Researcher: The target is an SRPBCC domain-containing protein from Planctomycetales, possibly one domain of a longer chain, and the binder is a nanobody. Both chains are numbered straight through, not by an antibody scheme.
Target sequence: MKYMLLIYGNENCWTEEERQACMLESMGVCQDLEAKGKFVAASPLHSVATATSLQIRGGQKLITDGPFAETTEQLGGYYIIDVDDLDEALEIAARLPPAKKGTVEIRPVFDVARVSEVSDCDIVSSRELKFSREEVFAAIADPERLARWWGPAGFTNTFHEFDFHPGGNWRFIMHGPDGKDYENHNVFESIVRPDLISLQHVCPPQFHMTMTLTALLNGGTRIHWRQRFADAQIRNAVAKFAGDANEQNFDRLTAELQRGADGSAD
Starting nanobody: EVQLVESGGGLVQAGGSLRLSCAASGSISNFPLSRWYRQAPGKQRELVASILSDGKTNYVDSVKGRFTISRDNAENTLYLQMNSLKPEDTAVYYCWDLDTKGFGSEYWGQGTQVTVSS

The two are predicted to dock like this:
């Protein structure tokens, strides 16, 4: 598990000789940790006198000299370590010279790669759309609209249940261009307006789906679909069909968004 | 509607061989993924073997080198050749087929009993 060690101290409580000795001793700790495979990164920071702070409020930049936080102890450096638990992180922190005159704050590092990890069980598709996240989200959240665009080309839908909340059921029939009906059942998991919809496709083949909406600088949206299957063989069987199917589905979503923009709903 | 019907099970001595068949009937054929599962008494159903429409196969380690999955697309029939049978292979064997259209359907057979005596 990775931990960040945030080194806080009063810059006025150190002589230059003490700082240099502290840095040399700290380098020794880093070398020991690296030899044990527990070192990730470390760096001292220059004085807070070199800091610049930026805020954006109501579209307005506010730039000031100095640190954002006015405190009796200033951030002076950091470590990232890879250890078994917090007790081990505390033992390492106690070895650091700054712990004797200041404070070492220990925080577990959030693993961003785990959130965005793509596996061999995944099918991932994306599209950039010339509509806001709110407009795209509305086309998903409205069952009458969703029924018009859901599925690859030639499919139509009959919705039996669409409870758009976490734990809600989405039960429907897809009517194929081959004249066959395909019963579908999803259960919504997470809904975060206007950014995220996740669901579990509980009828076979089962998959977990995440739809993420990201704002583009031009006012548009990137929609990102991840379908995660139970195993790679099921994913590979579906993937022979799903790439083209997802592109067709995005074409239908685009057409639905265009109809809403034109005010042609009636 | 698709129906899957297994055959070829029975009683066999340890070291013997059996060939299971699974005939698919109805309006669908050429499944993208087909599998054999088995369920021993008091145990959960487990995957035994799988075959993709391109012919790629996979096996659970306990049957690797002894069992062979195959498919005759012209007859729409899935096979499991079981050689060097062991008492621990005793189970009800199920065939399974996947149709990926319309976000999919799976089909199960009713099962066929295989009993391996020591």
């Amino acid at each position: 598990m990775k931990y960040m060690l945030l080194i806080y101290g009063n810059e006025n409580c150190w002589t230059e000789e003490e700082r240099q000795a502290c840095m040399l001793e700290s380098m020794g700790v880093c070398q020991d940790l690296e030899a044990k495979g527990k070192f990730v990164a470390a760096s001292p920071l220059h004085s807070v006198a070199t800091a610049t702070s930026l805020q954006i409020r109501g579209g307005q930049k506010l730039i000031t000299d100095g640190p954002f936080a006015e405190t009796t102890e200033q951030l002076g450096g950091y470590y990232i370590i890879d250890v078994d638990d917090l007790d081990e992180a505390l033992e390492i922190a106690a070895r650091l010279p700054p712990a004797k005159k200041g404070t070492v704050e220990i925080r577990p590092v959030f693993d961003v790669a785990r959130v965005s990890e793509v596996s061999d069980c995944d099918i991932v598709s994306s599209r950039e759309l010339k509509f806001s996240r709110e407009e795209v989200f509305a086309a998903i959240a409205d069952p009458e609209r969703l029924a018009r665009w859901w599925g690859p080309a030639g499919f139509t839908n009959t919705f039996h249940e669409f409870d758009f909340h976490p734990g809600g059921n989405w039960r429907f029939i897809m009517h194929g261009p081959d004249g066959k009906d395909y019963e579908n059942h999803n259960v919504f998991e997470s809904i975060v307006r206007p950014d995220l919809i996740s669901l579990q496709h509980v009828c076979p083949p089962q998959f977990h789906m995440t739809m993420t909406l990201t704002a583009l600088l031009n006012g548009g949206t990137r929609i990102h679909w991840r379908q995660r299957f139970a195993d790679a063989q099921i994913r590979n069987a579906v993937a022979k069909f799903a790439g083209d199917a997802n592109e067709q589905n995005f074409d239908r979503l685009t057409a639905e968004l265009q109809r809403g923009a034109d005010g042609s709903a009636d | 509607e698709v129906q899957l019907v297994e055959s070829g099970g029975g009683l066999v001595q340890a070291g013997g061989s059996l060939r299971l068949s699974c005939a698919a009937s109805g309006s669908i054929s050429n499944f993208p993924l087909s599998r054999w599962y088995r369920q021993a008494p008091g145990k959960q159903r487990e995957l035994v073997a799988s075959i993709l429409s391109d012919g790629k196969t996979n096996y659970v380690d306990s049957v690797k080198g002894r069992f062979t999955i195959s498919r005759d697309n012209a007859e729409n029939t899935l096979y499991l050749q079981m050689n060097s049978l062991k008492p621990e292979d005793t189970a009800v064997y199920y065939c399974w087929d996947l149709d990926t259209k319309g976000f999919g359907s799976e089909y199960w057979g009713q099962g066929t009993q295989v009993t391996v005596s020591s």
What does the site on the target look like?

Modeller: It is largely greasy. P152, F155, M174, P204, P205, F207, F229, I234, A237, V238 and F241 offer nonpolar surface, and Y182 adds another aromatic ring. Polar and charged residues are mixed in: D178, K180, N184, D231 and Q233. Everything said here about structure or binding is calculated, and none of it is measured.

Researcher: Start with E106F, in the third CDR loop. What does a large aromatic do in place of glutamate?

Modeller: It is predicted to diminish binding sharply, so the working design keeps E106. There, E106 rests against the target's P204. With F106, the model finds no arrangement it can trust. One inference is that the bulkier ring is hard to fit at this spot.

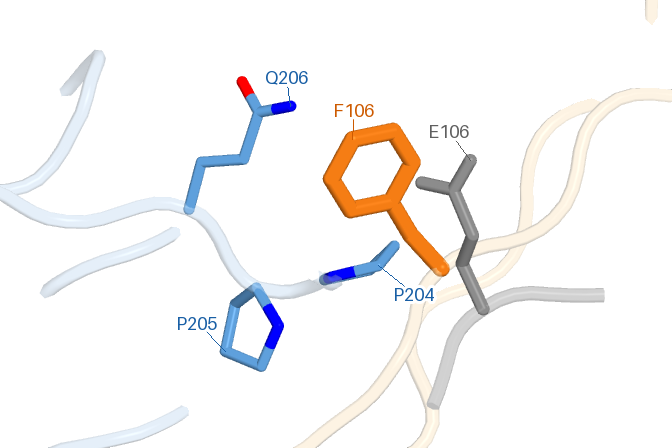
E106F, with the old side chain in gray, the new one in orange and the target's P204, P205 and Q206 in blue. Dashes in these pictures mark polar contacts in a single prediction; some don't hold up in repeat predictions, and the text doesn't count them.

Researcher: Next is F103Y, in the same loop. The ring stays and gains a hydroxyl. Does that matter?

Modeller: Yes, this mutant is predicted to boost binding, and Y103 joins the working design. F103 lies against the target's W150, M174 and F207. Y103 keeps all three contacts and adds a hydrogen bond to N249. The added polarity probably helps because it costs none of the nonpolar contact.

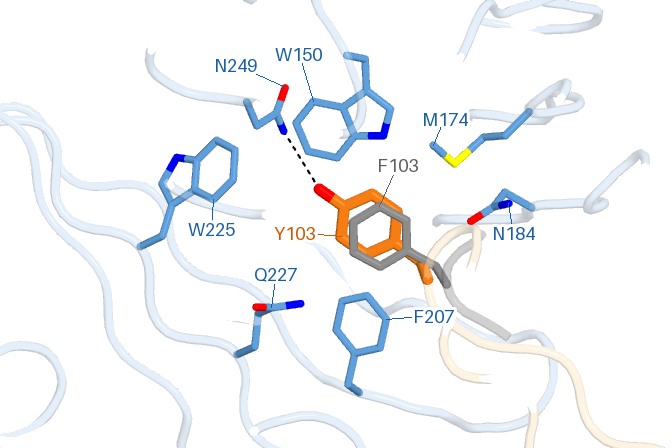
F103Y, shown with target residues W150, M174, N184, F207, W225, Q227 and N249.

Researcher: Now the first CDR loop: P32K puts a long, charged side chain where proline sits.

Modeller: The swap is predicted to diminish binding by a wide margin, and P32 stays. P32 touches the target's A237, while the K32 mutant has no reliable modelled pose. Placing a charge beside a nonpolar alanine may be unfavorable, but the contacts alone don't explain so large a drop.

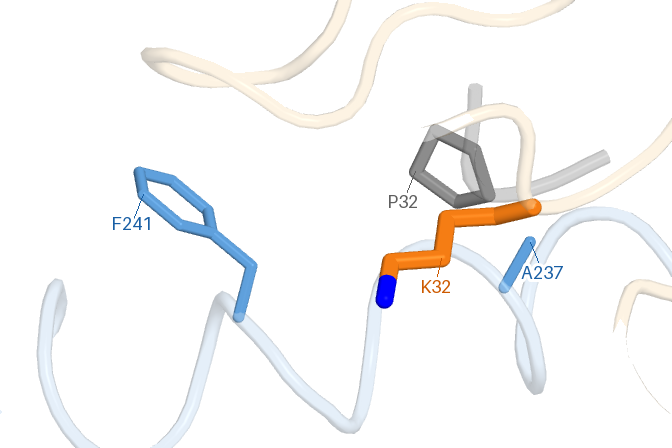
P32K, shown with target residues A237 and F241.

Researcher: What about G102E, back in the third loop? It gives a side chain to a residue that has none.

Modeller: Binding is predicted to diminish greatly, so G102 remains. Its backbone makes a hydrogen bond to the target's N184. Once glutamate is there, the computed interface can't be placed with confidence. The likely problem is the bulk and negative charge added where there was neither.

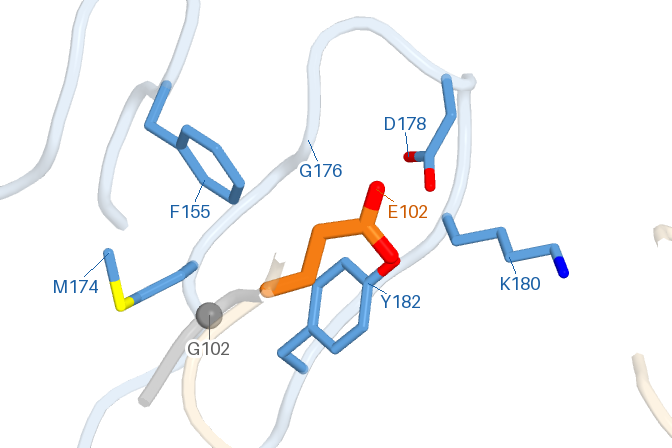
G102E, laid onto the earlier design's pose, with target residues F155, M174, G176, D178, K180 and Y182.

Researcher: G104F also replaces a glycine, two positions along, this time with a large aromatic.

Modeller: This one is predicted to boost binding, and F104 enters the working design. G104 only grazes P204 and P205, whereas F104 sits firmly on P205, F207 and F241. The neighbors shift too. Y103 gains F155, Y182 and F241 but gives up W150 and F207, and K101 loses Y182. A large nonpolar side chain plausibly suits this greasy part of the target.

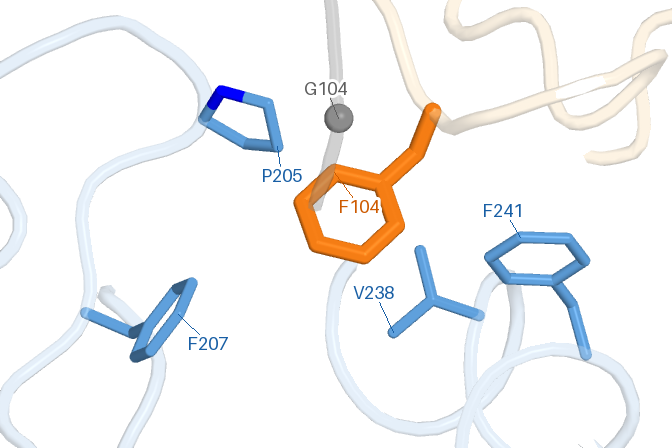
G104F, shown with target residues P205, F207, V238 and F241.

Researcher: T100V trades a hydroxyl for a methyl, at nearly the same size. Does the third loop gain from being greasier here?

Modeller: Not noticeably: predicted binding is about unchanged, and T100 is kept. T100 touches F241, and V100 touches both V238 and F241. The extra nonpolar contact brings no clear predicted benefit.

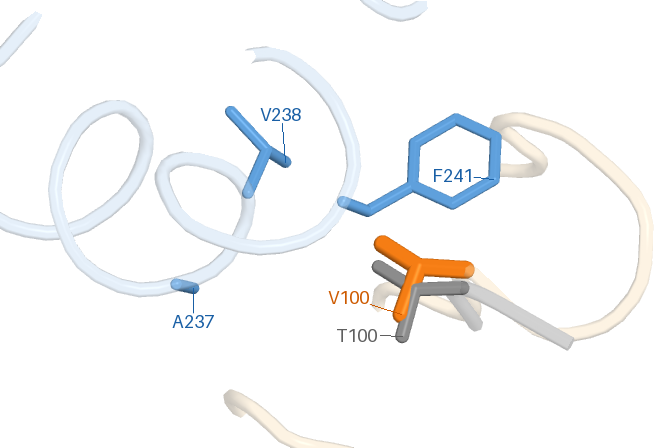
T100V, shown with target residues A237, V238 and F241.

Researcher: In the second CDR loop, N58D adds a negative charge with little change in size.

Modeller: This mutant is predicted to neither boost nor diminish binding appreciably, so N58 stays. Asparagine and aspartate alike make only slight contact with the target's Q233. A position that touches so little probably has little influence.

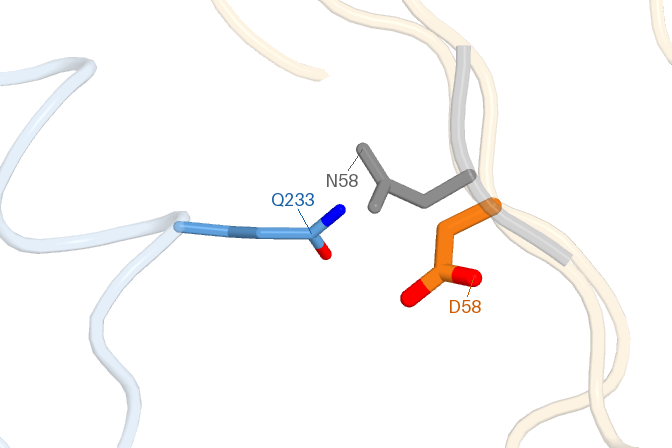
N58D, shown with target residue Q233.

Researcher: Return to position 104. F104M keeps the side chain nonpolar but removes the ring.

Modeller: Predicted binding gets a boost, and M104 replaces F104 in the working design. F104 covers P205, F207 and F241. M104 holds P205 and F241, drops F207, and picks up F229 and V238. The inference is that this spot wants a sizable nonpolar side chain, which need not be aromatic.

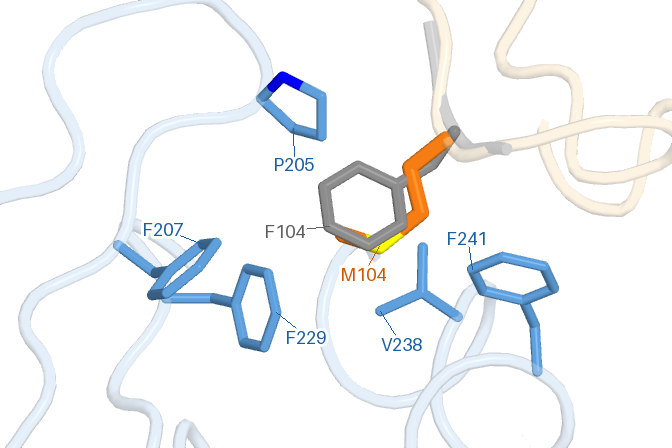
F104M, shown with target residues P205, F207, F229, V238 and F241.

Researcher: L52T, in the second loop, swaps a nonpolar side chain for a smaller polar one.

Modeller: It is predicted to boost binding, and T52 is carried forward. The contacts don't say why, since neither L52 nor T52 holds any lasting contact with the target.

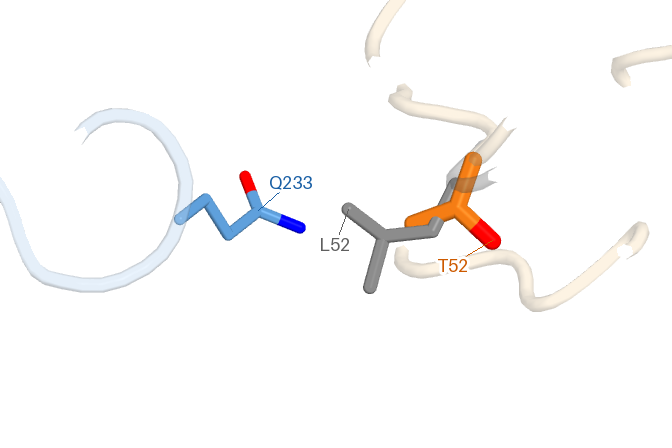
L52T, shown with target residue Q233.

Researcher: Then a triple mutant, P32K/S105Q/E106A. It brings back the lysine at 32, lengthens a polar side chain at 105, and trims 106 to a methyl.

Modeller: Together the three swaps are predicted to boost binding, and all are carried forward. K32 only brushes A237, which P32 rests on. Q105 grazes Y182, P204 and P205, where S105 grazes Y182 and P205. A106 keeps E106's contacts with P204 and P205, and its backbone forms a hydrogen bond with the backbone of P204. Elsewhere, M104 gains F207 and L33 loses A237. No single swap can take the credit. P32K alone is predicted to do badly in an earlier background, so its effect seems to depend on what surrounds it.

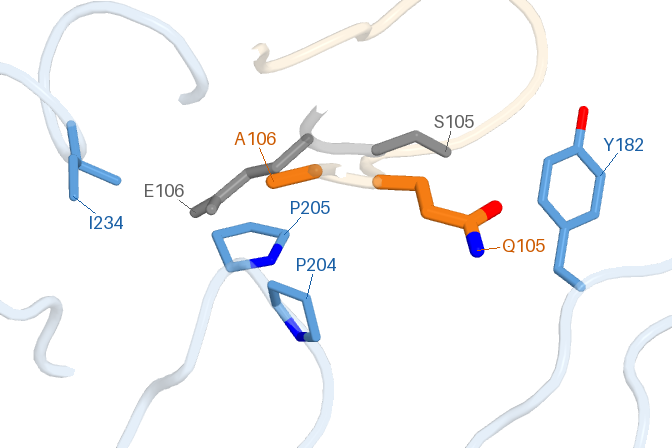
E106A and S105Q, shown with target residues Y182, P204, P205 and I234.

Researcher: Another triple, W96K/T100Y/Y103L, all in the third loop. Lysine replaces a tryptophan, a ring appears at 100, and one disappears at 103.

Modeller: The combination is predicted to diminish binding severely, and the working design is unchanged. In it, W96 lies on I234, T100 on V238 and F241, and Y103 on F155, M174, Y182 and F241. The mutant has no dependable pose in which to compare them. Putting a charge in place of W96's nonpolar ring could be one cause, but the three swaps can't be separated.

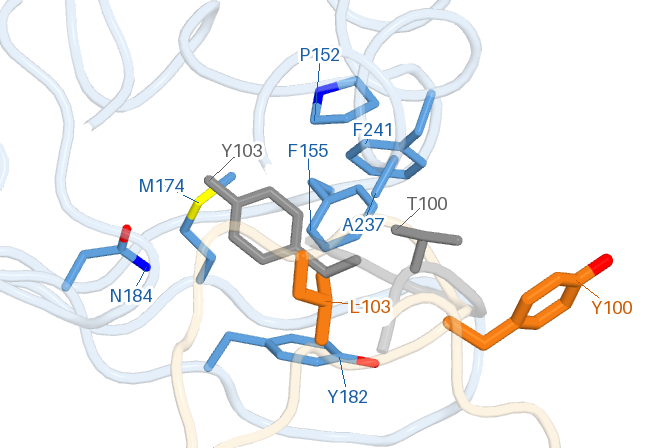
Y103L and T100Y, laid onto the earlier design's pose, with target residues P152, F155, M174, Y182, N184, A237 and F241.

Researcher: Does T100V behave differently now that its surroundings have changed?

Modeller: No, predicted binding again stays about level, and T100 is retained. T100 touches V238 and F241, while V100 keeps only V238. Across both backgrounds, this small change in polarity seems to matter little.

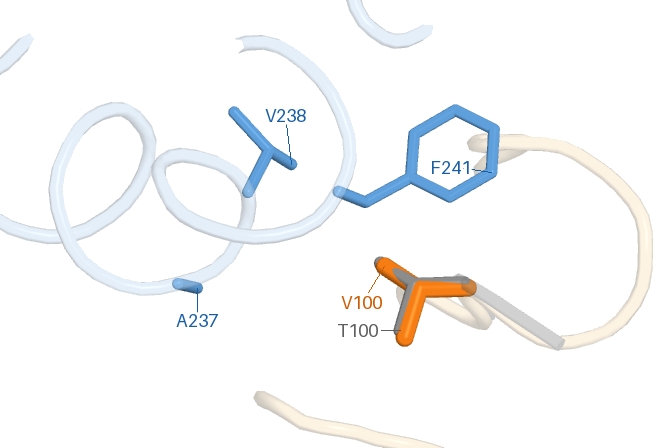
T100V in the later background, shown with target residues A237, V238 and F241.

Researcher: L33H/T52L/Y103D spans all three loops. It makes 33 more polar, restores leucine at 52, and puts a negative charge at 103.

Modeller: Binding is predicted to diminish heavily, so none of the three is adopted. L33 packs against Q233 and I234, T52 skims Q233, and Y103 spans F155, M174, Y182 and F241. The mutant's interface can't be modelled with confidence. Aspartate is a poor match for Y103's mostly nonpolar neighbors, which may contribute, but the share of each swap is unknown.

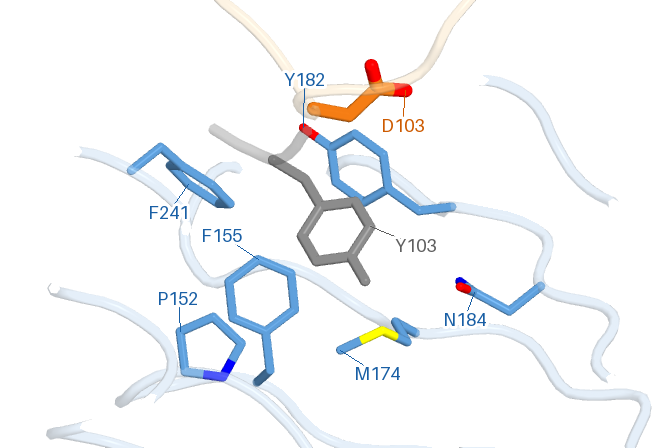
Y103D, laid onto the earlier design's pose, with target residues P152, F155, M174, Y182, N184 and F241.

Researcher: R35L, in the first loop, removes a positive charge.

Modeller: That is predicted to diminish binding drastically, and R35 stays. R35 forms a salt bridge with the target's D231, hydrogen-bonds to Q233 and lies against I234. With L35, no credible pose remains. Leucine can't pair with D231's charge, which is the likeliest reason.

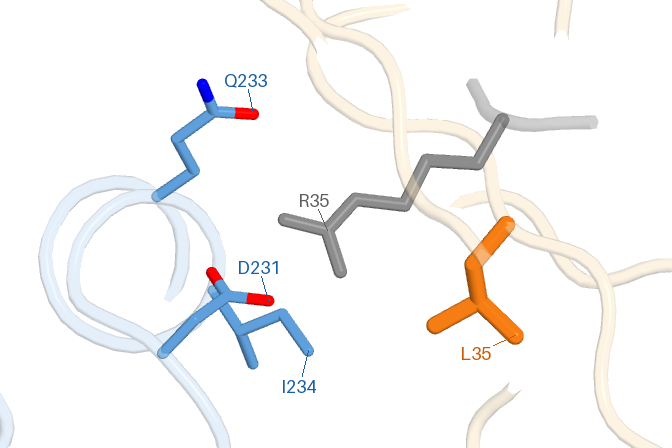
R35L, shown with target residues D231, Q233 and I234.

Researcher: Could R35H do better, since histidine is at least polar?

Modeller: It fares no better: a steep drop in binding is predicted, and R35 is kept. The same contacts with D231, Q233 and I234 are at stake, and H35 yields no firm pose either. Histidine is shorter and mostly uncharged at neutral pH, so it is probably a weak stand-in for arginine.

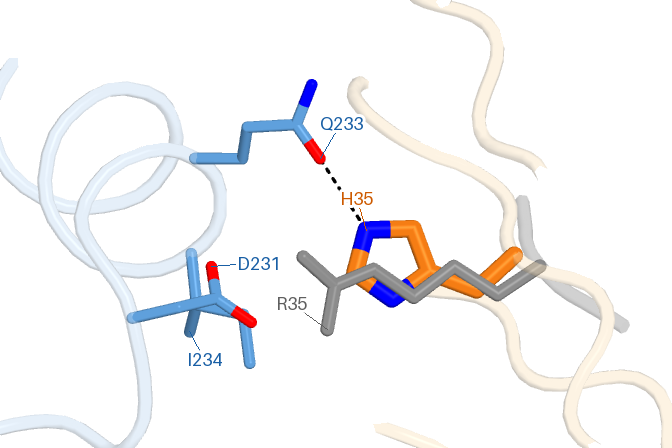
R35H, shown with target residues D231, Q233 and I234.

Researcher: Which design stands as the overall best, and what does this target want from a binder?

Modeller: The best is the P32K/S105Q/E106A mutant, which also carries L52T, F103Y and M104. Its binding is predicted to be far stronger than the starting nanobody's.
Best design: EVQLVESGGGLVQAGGSLRLSCAASGSISNFKLSRWYRQAPGKQRELVASITSDGKTNYVDSVKGRFTISRDNAENTLYLQMNSLKPEDTAVYYCWDLDTKGYMQAYWGQGTQVTVSS

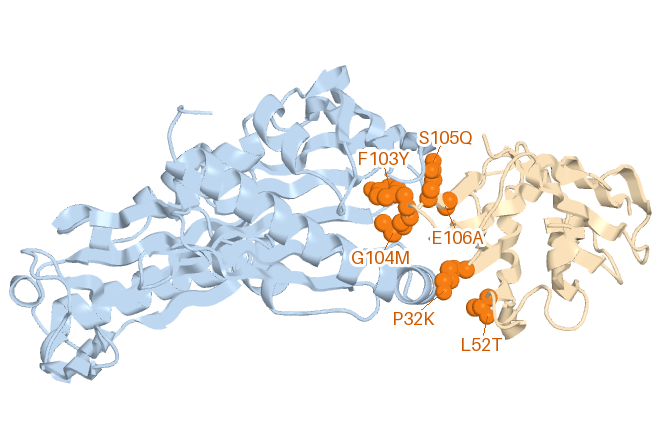
The whole final complex, with the target in pale blue, the binder in pale orange, and the side chains that differ from the start as orange spheres.

Researcher: And the lessons, position by position?

Modeller: The predictions favor a charged anchor beside a greasy third loop. At 35, keep arginine for D231 and Q233, since both leucine and histidine are predicted to fail. At 104, use a sizable nonpolar side chain: phenylalanine improves on glycine, and methionine on phenylalanine. At 103, tyrosine is favored over phenylalanine. Its hydrogen bond to N249 is absent from the final interface, so its contacts with F155, M174, Y182 and F241 may matter more. Leucine and aspartate there appear only in failed combinations.

Leave 102 as glycine, and avoid a bulky ring at 106, where alanine works alongside K32 and Q105. Don't treat P32K as safe by itself. W96 and L33 cover I234 and look worth keeping, though they are changed only together with other residues. S50, L98 and W108 also make contact, on Q233, on P205 and V238, and on P204, but remain untested. Positions 58 and 100 tolerate the small swaps tried. Threonine at 52 is favored over leucine for reasons the contacts don't reveal.